# Substitutions in an antibody Fv against a Thermoprotei transcription elongation factor

Target, a transcription elongation factor from Thermoprotei: MGKRRKKYKRVVKRIPKIPTVFQCPRCGAKTLSIKFEKLDTPGFKRAIISCGSCGLYAEYPQPVPEILQAVDVYAKFLDLYLEGSIKVETRKPGEGSGLGEGQQLPEGET

Starting Fv, numbered sequentially along each chain: VH: QVQLVQSGAEVKKPGSSVKVSCKASGGTFDSSVFSWVRQAPGQGLEYLGYILPSIGLTRYNQKFKGRVTITADKSTSTAYMELSSLRSEDTAVYYCARGDAYGDDPGGLAYWGQGTMVTVSS VL: DVVMTQSPLSLPVTLGQPASISCRSSQSLDDEIGISSLYWFQQRPGQSPRRLIYKASNRDSGVPDRFSGSGSGTDFTLKISRVEAEDVGVYYCMQIFEKPSTFGQGTKLEIK

A model of the two together, with the target as the first chain:
Amino acid sequence: MGKRRKKYKRVVKRIPKIPTVFQCPRCGAKTLSIKFEKLDTPGFKRAIISCGSCGLYAEYPQPVPEILQAVDVYAKFLDLYLEGSIKVETRKPGEGSGLGEGQQLPEGET
Amino acid sequence: QVQLVQSGAEVKKPGSSVKVSCKASGGTFDSSVFSWVRQAPGQGLEYLGYILPSIGLTRYNQKFKGRVTITADKSTSTAYMELSSLRSEDTAVYYCARGDAYGDDPGGLAYWGQGTMVTVSS
Amino acid sequence: DVVMTQSPLSLPVTLGQPASISCRSSQSLDDEIGISSLYWFQQRPGQSPRRLIYKASNRDSGVPDRFSGSGSGTDFTLKISRVEAEDVGVYYCMQIFEKPSTFGQGTKLEIK
């Protein structure tokens, strides 16, 4: 480690945060976010995928190694999404706390 | 309510190209995966590739080595498949198929077009 | 490519009797959560394919309940509990687990 207060002040010039917002495979809007939640299992985290525009909501089906970044999870999510190997819900846009108000749009075909 | 209507039959010479259209109605076009499948006379089904219009993602069966191009026009809700350098063995019915974006199977070929016969003969 | 092998390729059946079609893949089709990316389609004479079963065992809306799918890993089965005249056609399995997606050879069901 070895980073001291003054030294790891790269500080001032905050490196722009790596984008954690991606293009949604369902609606195309660049509003898909991936959030990580702590697990009791050491070395792993839970990944929650949600779209702020169309309400897409999915929980990544396996614990994610802590070393993986949002972009890595996004790539794997796209594969699972296209294979139909991940449960996808529709929740109210902006509802991130698991209120469960998201719902599937039953009539998308007319 | 979901319908996929394909363009009409075509007769082509070897070495030329064909572009088949698939007009979608019902549902949300951008959210659907559109796949292309062909069936030679008396034969089984062969997968060509797909497009997801929402993000422009395409994938192709490498058997066709870049001869197939799949595109989509969001403004007309139409998917296209173009096959170039046609050979007689490309004679087949070409189908488009669409996933159910709001179901639990976005890529699963839930809805099919009527098919487009493409005949390649000299 | 994943090879999908159907048996039998020709299936004559007496009306009202059960029918069973096997599909085997050259590798497992199960994902990390146990879902099998295996699909069944019916193609009646002169028509486009119609999906019957998705993800090995889920029957599509509007598909009669006499159709059922089962299996996992590399071994899958489509069953028709009582064959009706409208069931004549060719049945295909398909996998979407590995790219490119591939179909079985088809099983032609006929009434004898």

All structures and effects on binding were predicted, not measured.

## Heavy p.Gly26Gln

Introducing heavy p.Gly26Gln left predicted affinity about the same. Neither residue at this CDR-H1 position made steady contact with the target. Light Ile33 and Ser37 lost contacts with target Pro61 and Ser85, respectively, at no apparent cost. The starting design remained the current lead.

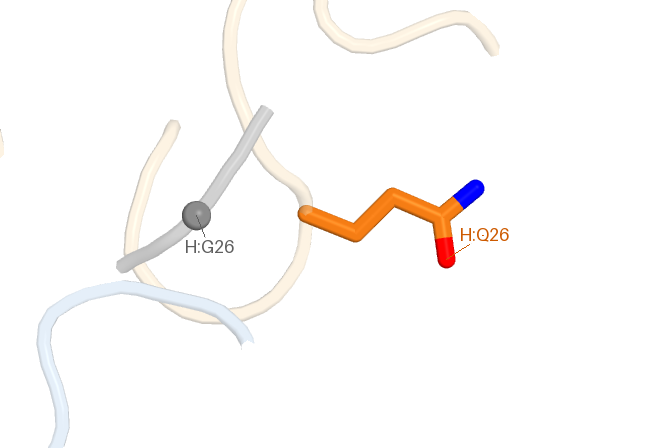
Heavy p.Gly26Gln, old residue gray and new orange, with no target residue (blue in other close-ups) near enough to draw. The close-ups each come from a single predicted structure, whose polar contacts are dashed; the text goes by what most predictions agree on, which may be fewer bonds.

## Heavy p.Ser31Trp

With heavy p.Ser31Trp, the modelled complex was far less stable. In CDR-H1, serine had rested against target Arg26 and hydrogen-bonded to its backbone. The mutant could not be placed reliably; the bulky indole probably did not fit so close to the target.

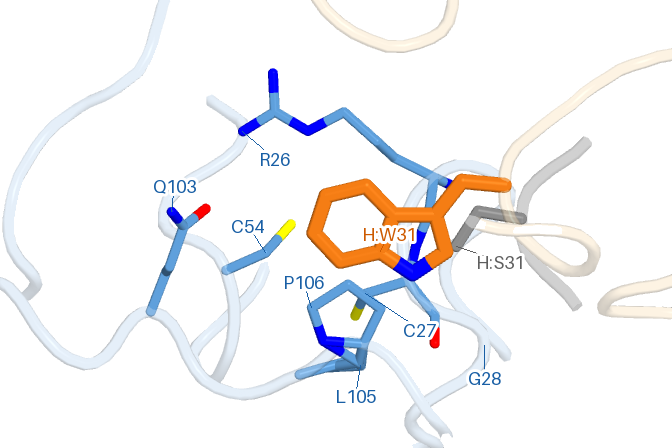
Heavy p.Ser31Trp with target Arg26, Cys27 and Gly28.

## Heavy p.Ile55Val

The predicted interface for heavy p.Ile55Val was worse than the current lead's. This CDR-H2 isoleucine had touched target Gln23, Pro25 and Leu78. The mutant's placement was uncertain, but valine, one carbon smaller, may not have spanned that patch.

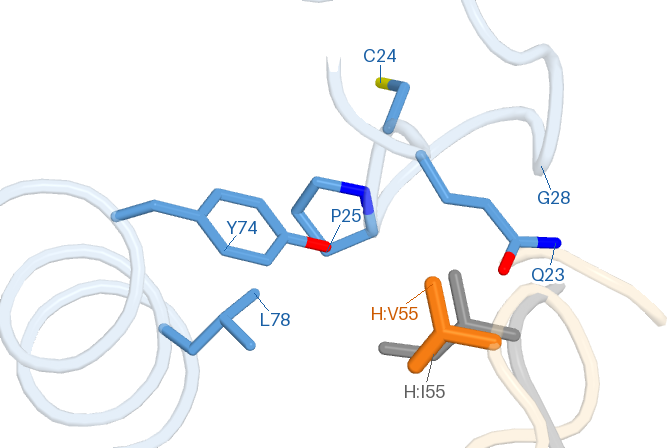
Heavy p.Ile55Val with target Gln23, Pro25 and Leu78.

## Heavy p.Gly27Tyr

After heavy p.Gly27Tyr, the binder showed a loss in predicted affinity. The glycine had no steady target contact and the mutant had no dependable binding mode, so contacts did not explain the loss. CDR-H1 may have needed glycine's backbone freedom here.

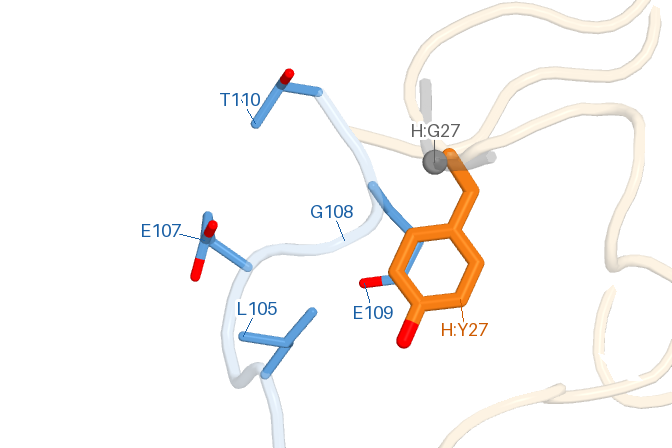
Heavy p.Gly27Tyr overlaid on the earlier pose, with target Leu105 and Glu107 to Thr110.

## Light p.Ile33Phe

Versus the current lead, light p.Ile33Phe was predicted to be the weaker binder. The CDR-L1 isoleucine had lain against target Pro61. A rigid aromatic ring may have been too large there, although the mutant's position was too uncertain to tell.

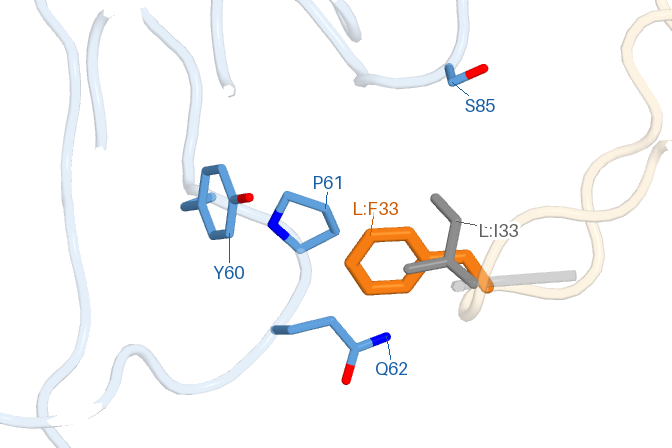
Light p.Ile33Phe overlaid on the earlier pose, with target Tyr60, Pro61, Gln62 and Ser85.

## Heavy p.Tyr50Trp

The computed consequence of heavy p.Tyr50Trp was less favorable complex formation. The CDR-H2 tyrosine had offered its ring to hydrophobic target Leu82. No trustworthy arrangement emerged for tryptophan, whose wider ring system may have crowded that contact.

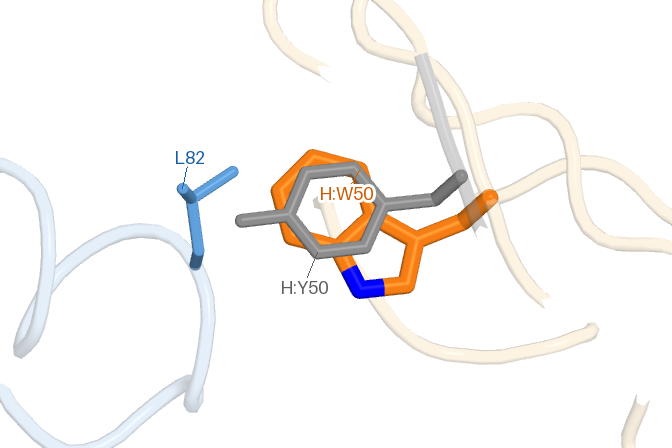
Heavy p.Tyr50Trp with target Leu82.

## Heavy p.Ile55Asn

Introducing heavy p.Ile55Asn sharply lowered predicted affinity. Isoleucine's contacts with target Gln23, Pro25 and Leu78 gave way to an ill-defined complex. The loss exceeded valine's, suggesting that a polar amide was poorly suited to the nonpolar proline and leucine.

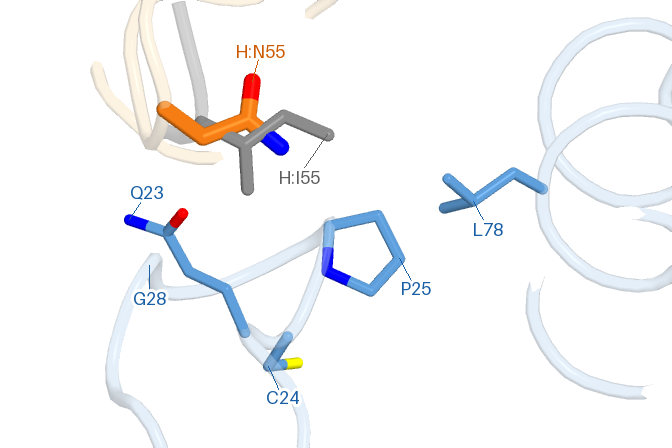
Heavy p.Ile55Asn overlaid on the earlier pose, with target Gln23, Pro25 and Leu78.

## Light p.Phe97Leu

With light p.Phe97Leu, the modelled complex was more stable, and this mutant became the current lead. In CDR-L3, phenylalanine had only grazed target Glu83, while leucine brushed both Glu83 and Ser85. Light Ile33 gained contact with target Ser85 as light Ser37 lost its hydrogen bond to it. The smaller side chain may have helped indirectly, by letting the light loops resettle.

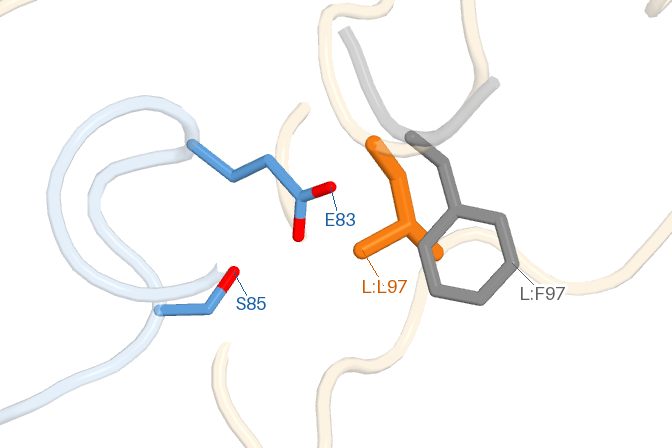
Light p.Phe97Leu with target Glu83 and Ser85.

## Heavy p.Asp105Ser

The predicted interface for heavy p.Asp105Ser was far better, and the substitution joined light p.Phe97Leu in the current lead. Neither residue at this CDR-H3 position held a steady target contact, so removing the charge may have acted through loop shape or longer-range electrostatics.

Heavy Ala101 gained contact with target Tyr81, and heavy Tyr102 with target Val88. However, heavy Ile55 left target Pro25, heavy Pro106 left target Tyr81, and heavy Arg59 lost its salt bridge to target Asp79. Light Asp31 also approached the like-charged target Glu83. These mixed changes did not fully explain the gain.

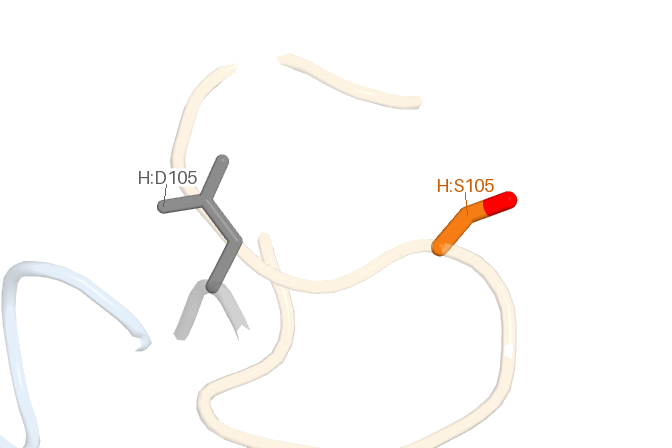
Heavy p.Asp105Ser, the old binder overlaid on the new pose, with no target residue near enough to draw.

## Heavy p.Ile55Val, revisited

After heavy p.Ile55Val, the binder showed a large loss in predicted affinity relative to the current lead. Isoleucine had reached target Gln23 and Leu78; valine reached only Gln23. The binder shifted, losing the new heavy Ala101 and Tyr102 contacts. Two added hydrogen bonds, the restored heavy Arg59 salt bridge and relief of the like-charge pairing did not compensate, suggesting that nonpolar packing mattered more.

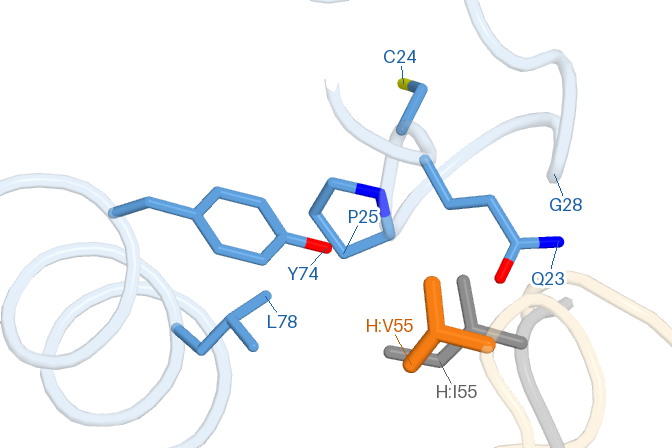
Heavy p.Ile55Val with target Gln23, Pro25, Tyr74 and Leu78.

## Heavy p.Ser54Arg

Versus the current lead, heavy p.Ser54Arg was predicted to bind more weakly. The CDR-H2 serine had touched target Pro25 and hydrogen-bonded to its backbone. Arginine instead bonded to the backbone of target Arg26 and lay along Cys27 and Gly28. Contacts formed elsewhere with target Leu82 and Glu83, but heavy Ser31 lost its packing against target Arg26, and light Ile33 left target Gln62. The long side chain may have disturbed a close fit.

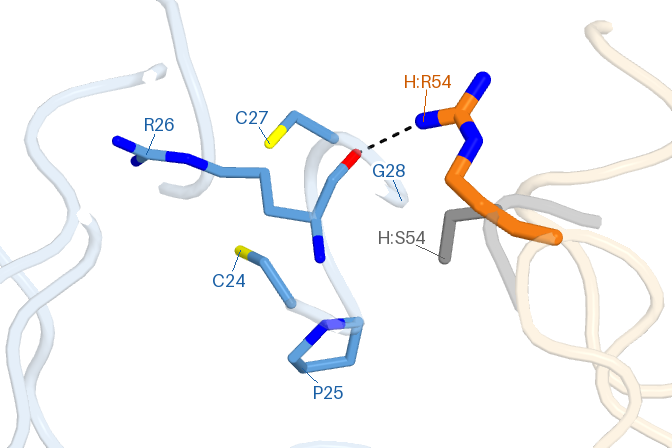
Heavy p.Ser54Arg with target Cys24 to Gly28.

## Heavy p.Ile55Trp

For heavy p.Ile55Trp, the computed effect on complex formation was a large loss. Isoleucine had fitted against target Gln23 and Leu78, whereas the mutant found no convincing placement. Together with valine and asparagine, this suggested that size and shape mattered alongside hydrophobicity.

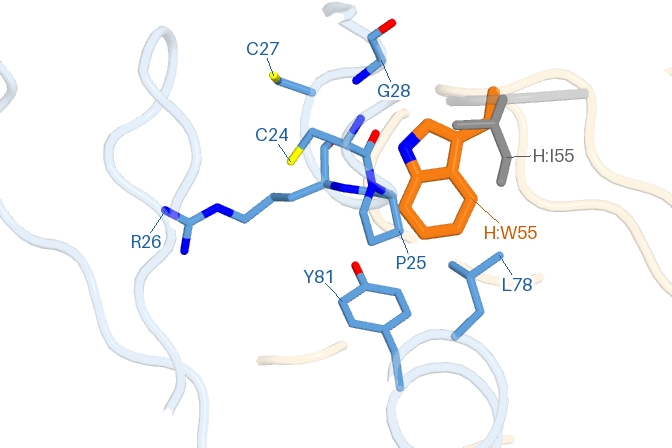
Heavy p.Ile55Trp overlaid on the earlier pose, with target Cys24 to Gly28, Leu78 and Tyr81.

## Light p.Ile33Thr

Introducing light p.Ile33Thr kept predicted affinity about level, and it was not carried forward. Isoleucine had touched target Pro61, Gln62 and Ser85; threonine kept only Pro61, and heavy Tyr102 lost target Val88. Unlike phenylalanine, threonine shares isoleucine's compact, beta-branched shape, which may have sufficed.

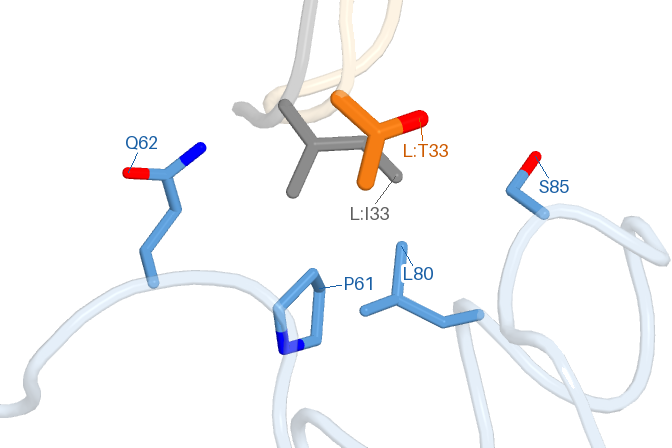
Light p.Ile33Thr with target Pro61, Gln62, Leu80 and Ser85.

## Heavy p.Ser31Trp, revisited

With heavy p.Ser31Trp added to the current lead, the modelled complex was far less stable. Serine had contacted target Arg26 and, through its own backbone, hydrogen-bonded to target Tyr81. The mutant again lacked a reliable binding mode, consistent with too little room in either background.

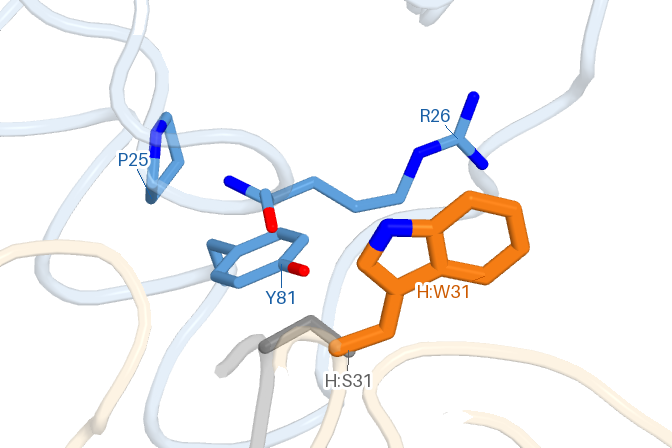
Heavy p.Ser31Trp with target Pro25, Arg26 and Tyr81.

## Heavy p.Gly107Leu

The predicted interface for heavy p.Gly107Leu was better than the current lead's, and the substitution was kept. The CDR-H3 glycine had only skimmed target Glu83 and Gly84. Leucine settled against target Leu82, and their backbones formed a hydrogen bond.

As the binder shifted, heavy Ile55 regained target Pro25 and heavy Pro106 met target Tyr81 and Leu82. Heavy Leu52, Ala101 and Tyr102 left target Leu82, Tyr81 and Val88, respectively. Better nonpolar coverage of the target helix plausibly outweighed those losses.

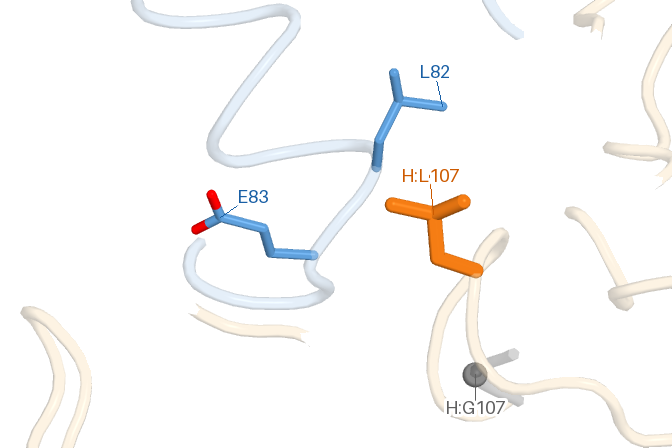
Heavy p.Gly107Leu, the old binder overlaid on the new pose, with target Leu82 and Glu83.

## The final design and what the target favors

The best design combined light p.Phe97Leu, heavy p.Asp105Ser and heavy p.Gly107Leu. Its interface was confidently modelled, and its predicted binding was far better than the starting design's.

Final Fv: VH: QVQLVQSGAEVKKPGSSVKVSCKASGGTFDSSVFSWVRQAPGQGLEYLGYILPSIGLTRYNQKFKGRVTITADKSTSTAYMELSSLRSEDTAVYYCARGDAYGDSPLGLAYWGQGTMVTVSS VL: DVVMTQSPLSLPVTLGQPASISCRSSQSLDDEIGISSLYWFQQRPGQSPRRLIYKASNRDSGVPDRFSGSGSGTDFTLKISRVEAEDVGVYYCMQILEKPSTFGQGTKLEIK

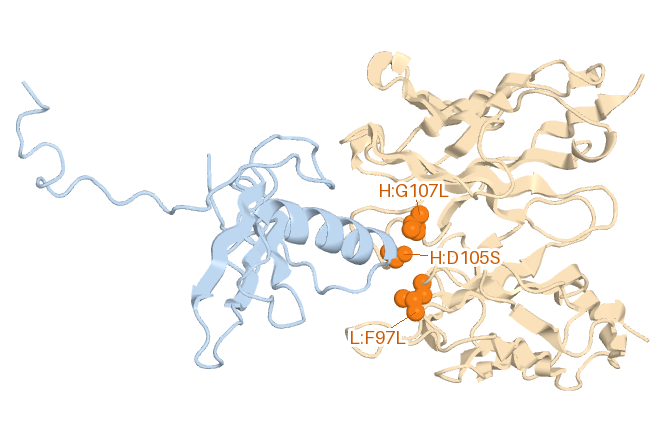
The final complex, target pale blue and binder pale orange, with side chains that differ from the start as orange spheres.

The predictions favored small residues against the target's Pro25–Arg26 loop, namely serine at heavy 31 and 54, with isoleucine at heavy 55 bridging to target Leu78. Target Leu82 was best covered by the nonpolar surfaces of heavy Tyr50, Pro106 and Leu107. Light 33 suited a compact, branched residue beside target Pro61, while leucine at light 97 and serine at heavy 105 appeared to help indirectly. Salt bridges joined heavy Arg59 to target Asp79 and light Lys99 to target Glu83, although neither was tested by substitution.

The predictions disfavored tryptophan at heavy 31, 50 and 55, tyrosine at heavy 27, phenylalanine at light 33, arginine at heavy 54, and a shorter or polar side chain at heavy 55.